# A nanobody against a peptidase inhibitor I78 family protein

The surface covered by this nanobody centred on a short β-strand of its target, a peptidase inhibitor I78 family protein from Alphaproteobacteria. Beside the strand lay the end of a helix and the loop following it, and nearby a second pair of strands closed in a turn. Every structure and every verdict on binding here came from computation, not measurement.

Target sequence, possibly one domain of the full protein: MALANGGGTGMREPQPPIDGPDTCGAAAFVELVGQPAAALEGLSFDGPVRVIGPRQAVTMDFLPQRINFLVDDAGVITRIRCG

Starting nanobody: QVQLQESGGGLVQAGGSLRLSCAASGGVLSILRVAWFRQAPGKAREFAAGINRLSGTTDYEDSVKGRFTISRDNAKNTMYLQMNSLKPEDTAVYYCAAANEINKEKRKDASFYQYWGKGTQVTVSS

The two are predicted to dock like this:
């Protein structure tokens, strides 16, 4: 559901593909959104990394430095989230 | 969901070689770490070898370093453990394990891995 900040203003900041605060350096990987998860191969990460499928259960822990790449059923990266 | 199946175990004389296979199916696109663990009779399951699928970095327990090599076949979604110069103390059930996460601090910890095969027996005789 889109946020209700359209209509009356006519000006909106671009919506980055990062979901929530960037506590994990996710901004460096924004260009990977829309690309297959295979594009992650060859990259190095300073902290923990997860790939999360559309129906995949994840741990209940929260690690602000962990970068999460959310993928669709085709394995395409749709969002990046720290936690 | 990810499914793992090991094969290639068996009986071999000391000094011999075996190659284990771990075939992955299901949601394999989310697998970032694959490892082999082994469990000798009466002992805890222990890490043997692992690979980070993103960086390609490999890890080995000291007791197998130089003798075991982990590799993969990109066309078959299959990981291999080449075991050379086998010793009787290598006798164990070998398990393939996988995780959807890279974490350097937990990479050798069995509880870190979410998906496990059923295991394949390796027996090394004198």
């Amino acid at each position: 559901m889109a946020l209700a900040n359209g209509g009356g203003t006519g000006m909106r900041e671009p919506q980055p593909p990062i979901d929530g605060p960037d506590t994990c350096g996710a901004a460096a990987f924004v260009e990977l959104v829309g690309q297959p998860a295979a594009a992650l191969e060859g990259l190095s990460f300073d902290g923990p990394v997860r790939v999360i499928g559309p129906r995949q259960a994840v741990t209940m822990d929260f690690l602000p430095q962990r970068i999460n790449f959310l993928v669709d059923d085709a394995g395409v990266i749709t969002r990046i989230r720290c936690g | 969901q990810v499914q793992l199946q090991e094969s290639g175990g068996g009986l071999v004389q000391a000094g011999g070689s075996l190659r284990l296979s771990c075939a992955a199916s299901g949601g394999v696109l989310s697998i970032l770490r694959v490892a082999w663990f082994r469990q000798a009779p009466g002992k805890a399951r222990e890490f043997a070898a692992g690979i980070n699928r993103l960086s390609g970095t490999t890890d080995y327990e000291d007791s197998v370093k130089g003798r075991f090599t982990i590799s993969r076949d990109n066309a078959k979604n299959t990981m291999y453990l080449q075991m050379n110069s086998l010793k009787p103390e290598d006798t164990a059930v070998y398990y393939c394990a996988a995780a959807n996460e890279i974490n350097k601090e937990k990479r050798k910890d069995a509880s870190f891995y979410q998906y496990w095969g059923k295991g394949t027996q390796v027996t090394v005789s004198s």

Residues are numbered sequentially along each chain, not by an antibody scheme. In the starting model, the binder's CDR3 paired with the central strand through backbone hydrogen bonds, Asn100 to target Val51 and Ile102 to target Val49. Binder Glu101 formed a salt bridge with target Arg66, while binder Ser30 and Tyr115 hydrogen-bonded to target Gln56. CDR1 rested against the strand, and CDR2 reached the helix end and loop.

Each step edited the binder and was compared with the working design, the best one up to that point.

## Step 1: N103P

Binder Asn103, in CDR3, only grazed target Pro48. Replacing it with proline left a much weaker predicted binder, and the edit was dropped.

The variant could not be placed reliably on the target. Proline lacks a backbone NH and restricts the shape of the chain, so it may have distorted the loop right beside the strand pairing made by binder Ile102.

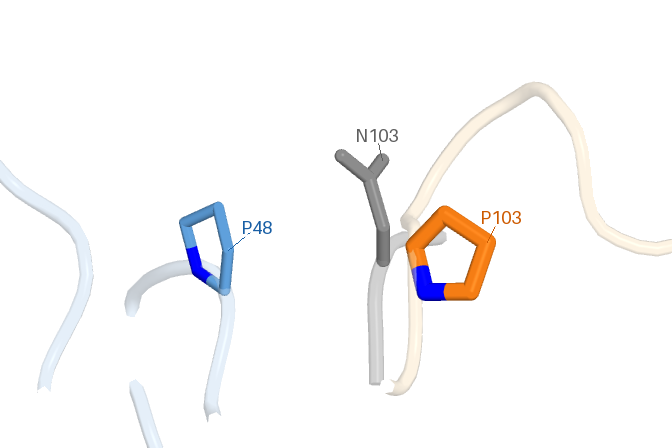
N103P near target Pro48, with the old side chain gray, the new one orange and target residues blue, as in all the close-ups. The close-ups each come from a single predicted structure, whose polar contacts are dashed; the text goes by what most predictions agree on, which may be fewer bonds.

## Step 2: R53K

Binder Arg53, in CDR2, made light contact with target Glu41. With lysine in its place, predicted binding appeared about unchanged, and arginine stayed.

Lysine brushed the same glutamate. One long, positive side chain had replaced another at a loose contact, which probably left little to gain or lose.

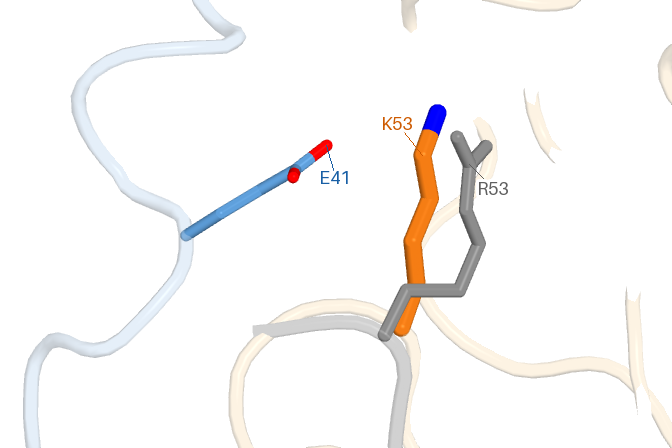
R53K beside target Glu41.

## Step 3: I102F

Binder Ile102, in CDR3, was hydrogen-bonded backbone to backbone with target Val49. Modelling a phenylalanine there suggested far poorer binding, so it was not kept.

No trustworthy pose emerged. Although the original bond involved only the main chain, the side chain could still have mattered: isoleucine branches at its β-carbon and favors an extended backbone, whereas phenylalanine is unbranched there and needs more room.

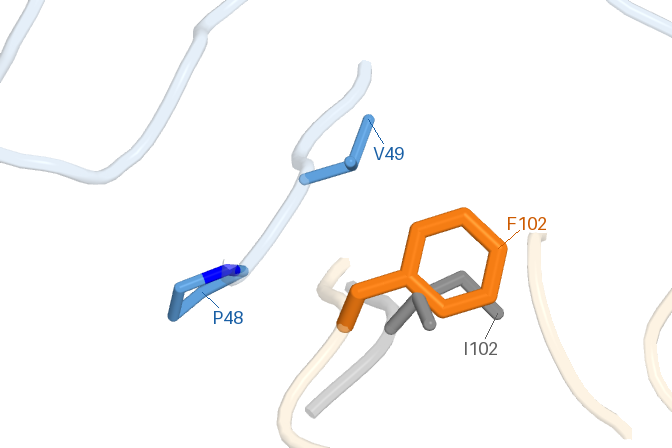
I102F laid onto the earlier design's pose, with target Pro48 and Val49.

## Step 4: L32F

Binder Leu32, in CDR1, lay against target Val49, Arg50 and Val51. It was changed to phenylalanine, and what followed was a severe impairment of predicted binding. Leucine was retained.

The model found no convincing arrangement for the complex. Both residues are hydrophobic, so size and shape were the likely problem. A rigid ring here could have pushed the binder away from the very strand with which CDR3 paired.

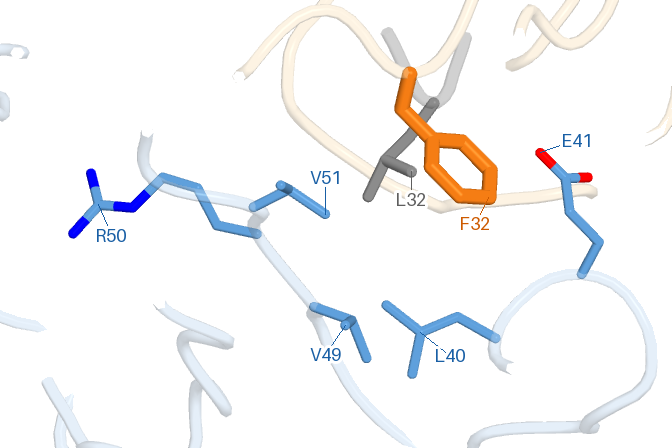
L32F with target Leu40, Glu41, Val49, Arg50 and Val51.

## Step 5: S55D

Binder Ser55, in CDR2, just reached target Leu43. When aspartate was introduced, the computed verdict was an improvement, and S55D entered the working design.

Asp55 lightly touched target Leu43 and Ser44, with no new hydrogen bond or salt bridge to the target. These contacts did not explain the gain. Aspartate often stabilizes turns, so it may have steadied CDR2.

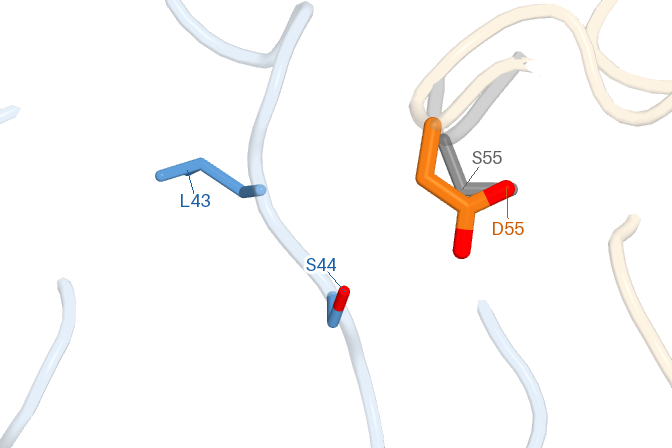
S55D beside target Leu43 and Ser44.

## Step 6: L29T

Binder Leu29, in CDR1, skimmed target Val51, Ala74 and Gly75. The predicted change in binding with threonine was essentially none, and the edit was set aside.

Thr29 made faint contact with target Ala37 and Val51 and no longer reached the turn at Ala74 and Gly75. Neither side chain packed firmly, which suggested that the leucine had been contributing little.

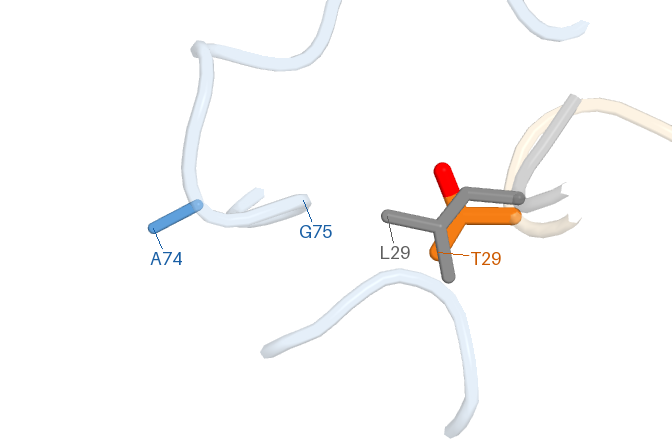
L29T with target Ala74 and Gly75.

## Step 7: L54H

Binder Leu54, in CDR2, nestled against target Leu40, Glu41 and Phe45, and shared a backbone hydrogen bond with target Gly42. Histidine left the binder far weaker in the prediction and was discarded.

His54 kept the backbone bond and the contact with Phe45, but lost the packing against Leu40 and Glu41. A flat, polar ring was probably a poor match for a largely greasy site that had accommodated a branched aliphatic chain.

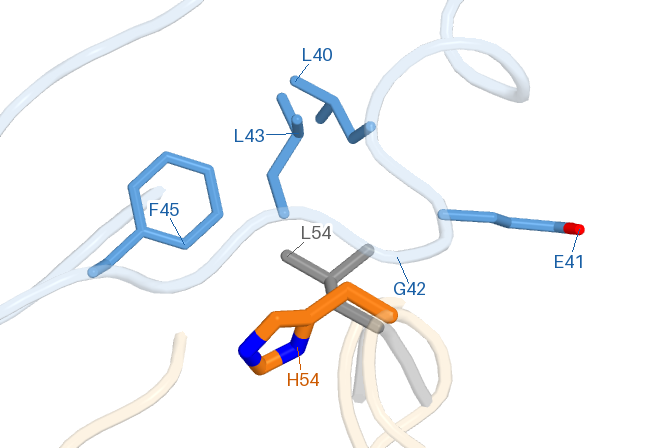
L54H with target Leu40, Glu41, Gly42, Leu43 and Phe45.

## Step 8: I102K

This edit put lysine in place of binder Ile102, the backbone partner of target Val49. Predicted binding was sharply reduced, and isoleucine stayed.

Lys102 preserved the bond to Val49 and even added one to the backbone of target Phe45, so the contacts alone did not account for the loss. Like phenylalanine, lysine is longer than isoleucine and lacks its β-branch. It may also have paid for moving a charge partly out of water.

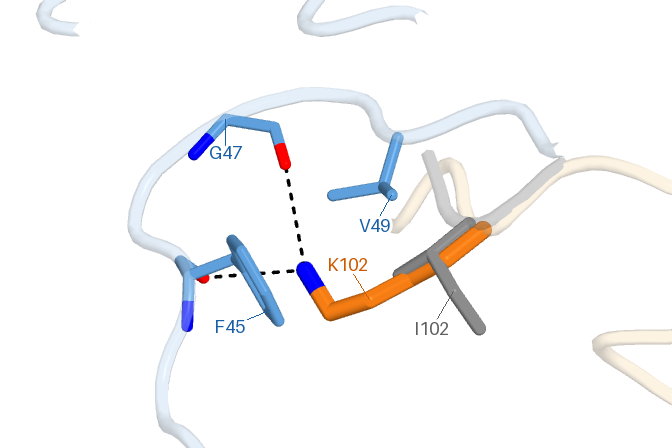
I102K with target Phe45, Gly47 and Val49.

## Step 9: L29F

Binder Leu29, with its slight contacts to target Val51, Ala74 and Gly75, was changed to phenylalanine. The calculation suggested better binding, and L29F joined S55D in the working design.

Phe29 packed against target Val71 and Gly75. Glycine has no side chain and leaves backbone exposed for a ring to lie on, while valine offers a nonpolar neighbor. The larger residue seemed to fill space that leucine and threonine had left open.

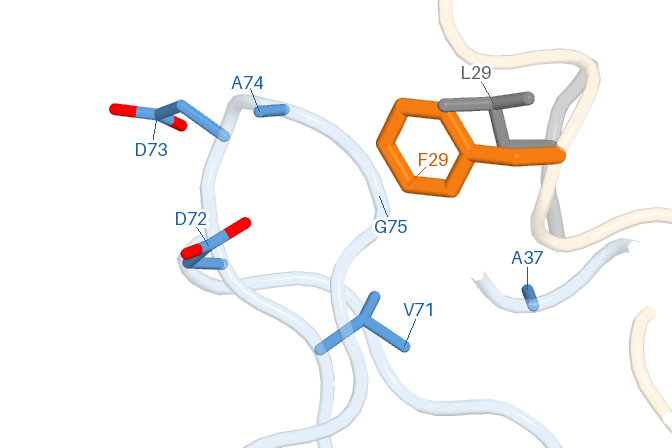
L29F with target Ala37, Val71, Asp72, Asp73, Ala74 and Gly75.

## Step 10: N52D

Binder Asn52, in CDR2, had no lasting contact with the target. Its change to aspartate had no net effect on predicted binding and was not adopted.

Asp52 also stayed clear of the target. The two side chains have nearly the same shape, and the added charge apparently had no partner across the interface.

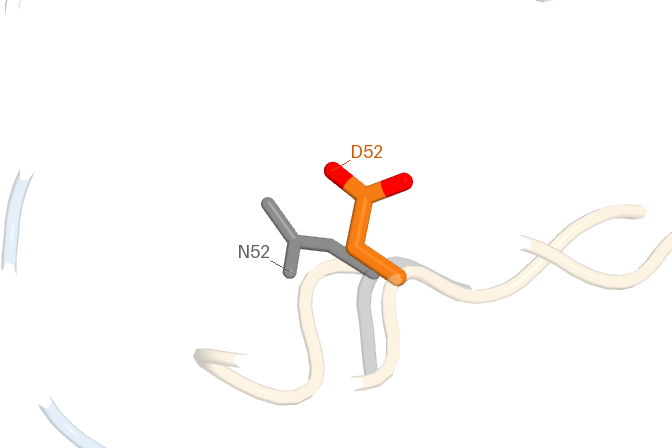
N52D, with no target residue close enough to be drawn.

## Step 11: L32F

Phenylalanine was tried again at binder Leu32, now alongside S55D and L29F. The leucine still sat against target Val49, Arg50 and Val51. The computed verdict was a large impairment, and the edit was rejected.

Once more there was no dependable pose. Gains elsewhere had not made the ring tolerable, which strengthened the inference that space over the central strand was tight.

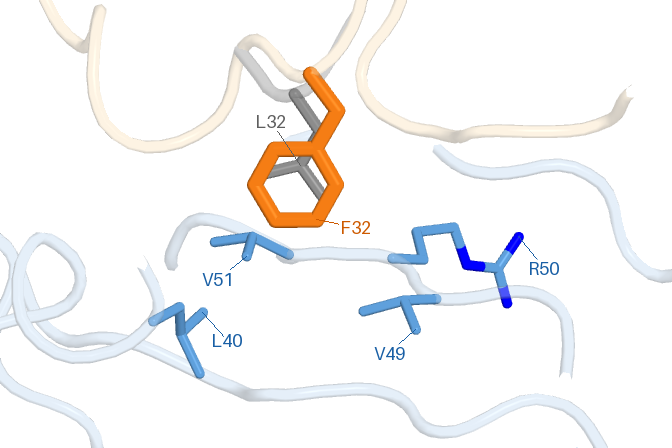
L32F with target Leu40, Val49, Arg50 and Val51.

## Step 12: I102V

Binder Ile102, still paired with the backbone of target Val49, was shortened to valine. Predicted binding showed no real change, so the working design kept isoleucine.

Val102 held the same backbone bond, and binder Leu54 picked up packing against target Val49. Valine was the only replacement tried here that kept the β-branch, and the only one tolerated. The position therefore seemed to need a compact, strand-favoring side chain.

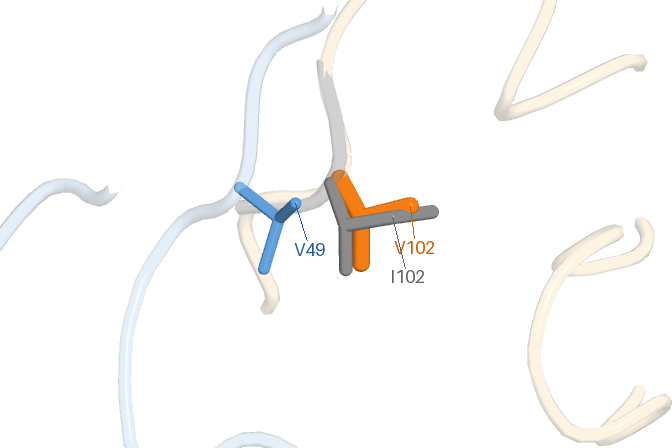
I102V beside target Val49.

## Step 13: R53K

In the current working design, binder Arg53 formed a salt bridge with target Glu41. Lysine, tried again, left an about equally good predicted binder and was not carried forward.

Lys53 merely brushed Glu41, so the bridge was lost at no evident cost. Salt bridges near the edge of an interface often add little, because water solvates both charges well.

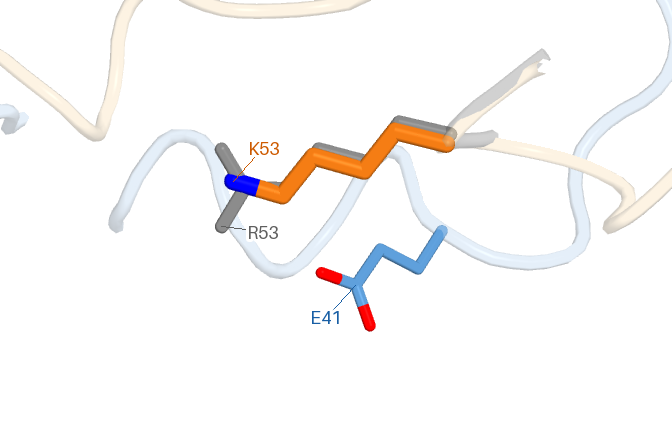
R53K near target Glu41.

## Step 14: S30Y

Binder Ser30, in CDR1, now rested on target Val51 without its initial hydrogen bond to Gln56. With tyrosine, modelled binding looked about the same, and serine remained.

Tyr30 packed against target Gly53 and Val71 instead, and binder Phe29 gained contact with target Ala74. There was evidently room for a large residue, but the new packing may only have offset what was lost at Val51.

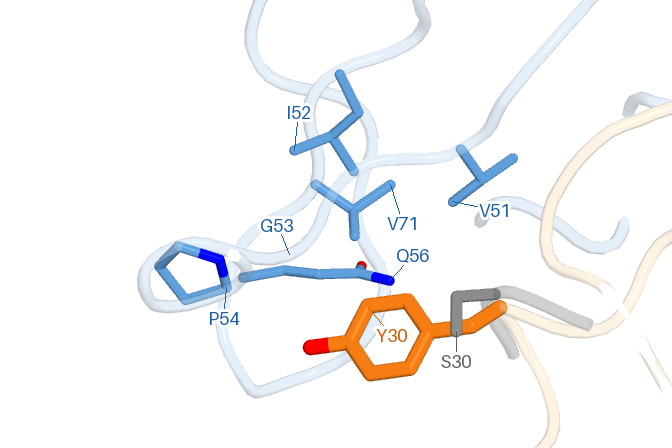
S30Y with target Val51, Ile52, Gly53, Pro54, Gln56 and Val71.

## Step 15: R53N

Binder Arg53, salt-bridged to target Glu41, was replaced by the shorter, neutral asparagine. The prediction suggested roughly unchanged binding, and the edit was left out.

Asn53 only grazed Glu41. Together with the lysine results, this implied that neither the bridge nor the positive charge mattered much.

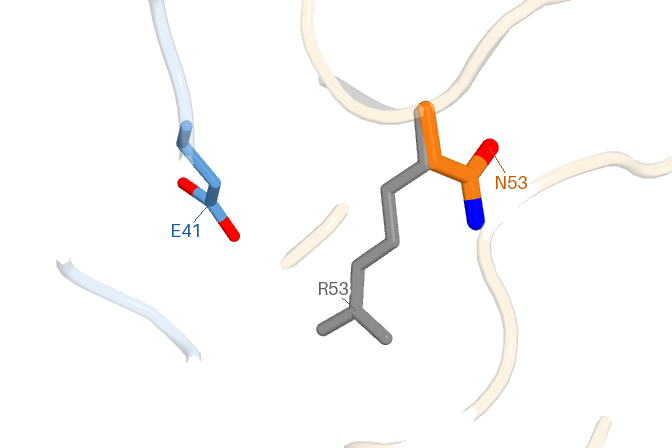
R53N near target Glu41.

## Step 16: S30L

Binder Ser30, lying against target Val51, was changed to leucine. What followed was an enhancement of predicted binding, and S30L was added to the working design.

Leu30 lightly touched target Val51, Ile52, Gly53, Gln56 and Val71. Binder Phe29 again gained contact with target Ala74, but tyrosine had brought that about too, without benefit. Leucine may have suited this shallow, mostly nonpolar patch by spreading across it while staying near Val51, though such light contacts made the explanation uncertain.

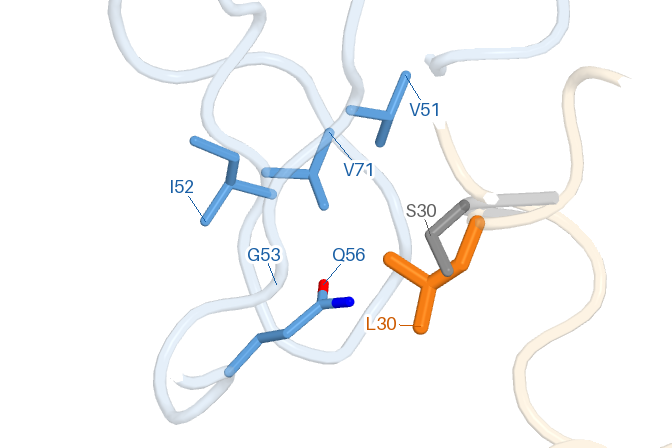
S30L with target Val51, Ile52, Gly53, Gln56 and Val71.

## Step 17: L54F

Binder Leu54 still packed against target Leu40, Glu41 and Phe45 and bonded to the backbone of Gly42. When phenylalanine was introduced, the predicted result was an impairment, so leucine stayed.

Phe54 kept all those contacts, which therefore did not explain the decline. The loss was milder than with histidine, consistent with a site that preferred nonpolar residues and fitted leucine's shape better than a ring.

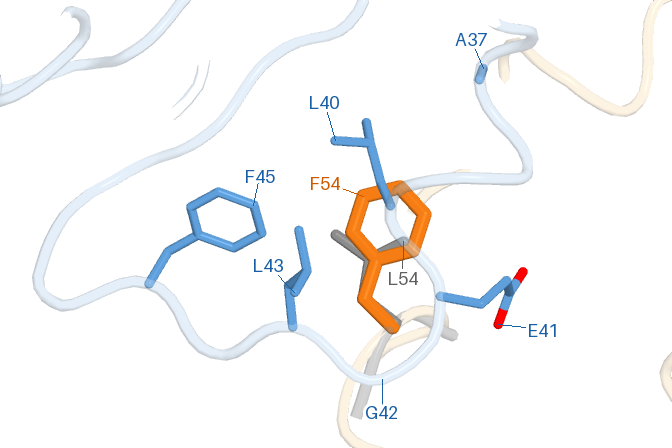
L54F with target Ala37, Leu40, Glu41, Gly42, Leu43 and Phe45.

## The final design

The best design carried L29F/S30L/S55D. It was predicted to bind far better than the starting nanobody, and its interface was modelled with confidence.

Final sequence: QVQLQESGGGLVQAGGSLRLSCAASGGVFLILRVAWFRQAPGKAREFAAGINRLDGTTDYEDSVKGRFTISRDNAKNTMYLQMNSLKPEDTAVYYCAAANEINKEKRKDASFYQYWGKGTQVTVSS

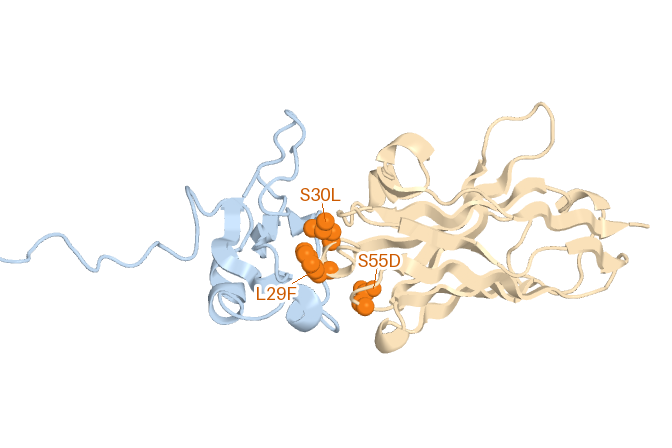
The whole final complex, with the target pale blue, the binder pale orange and the side chains that differ from the start as orange spheres.

## What this target wants from a binder

The predictions favored a binder that paired with the target's central strand, binder Asn100 to target Val51 and binder Ile102 to target Val49. Position 102 suited a compact β-branched residue, isoleucine or valine. Binder Glu101 bridged to target Arg66 and binder Tyr115 hydrogen-bonded to target Gln56, but these two and Asn100 were never edited, so their side-chain preferences remained untested.

Leucine was favored at binder position 32, over the strand, and at 54, against target Leu40 and Phe45. The predicted gains lay around this core: an aromatic ring at binder position 29 against target Val71, Ala74 and Gly75, leucine at 30, and, for less clear reasons, aspartate at 55. Binder positions 52 and 53 were indifferent to the polar replacements tried.

The edits to avoid, according to the predictions, were rings at binder positions 32, 54 and 102, lysine at 102, and proline at 103. Extra hydrophobic bulk could help where contact had been loose, but was disfavored where the binder already fitted closely.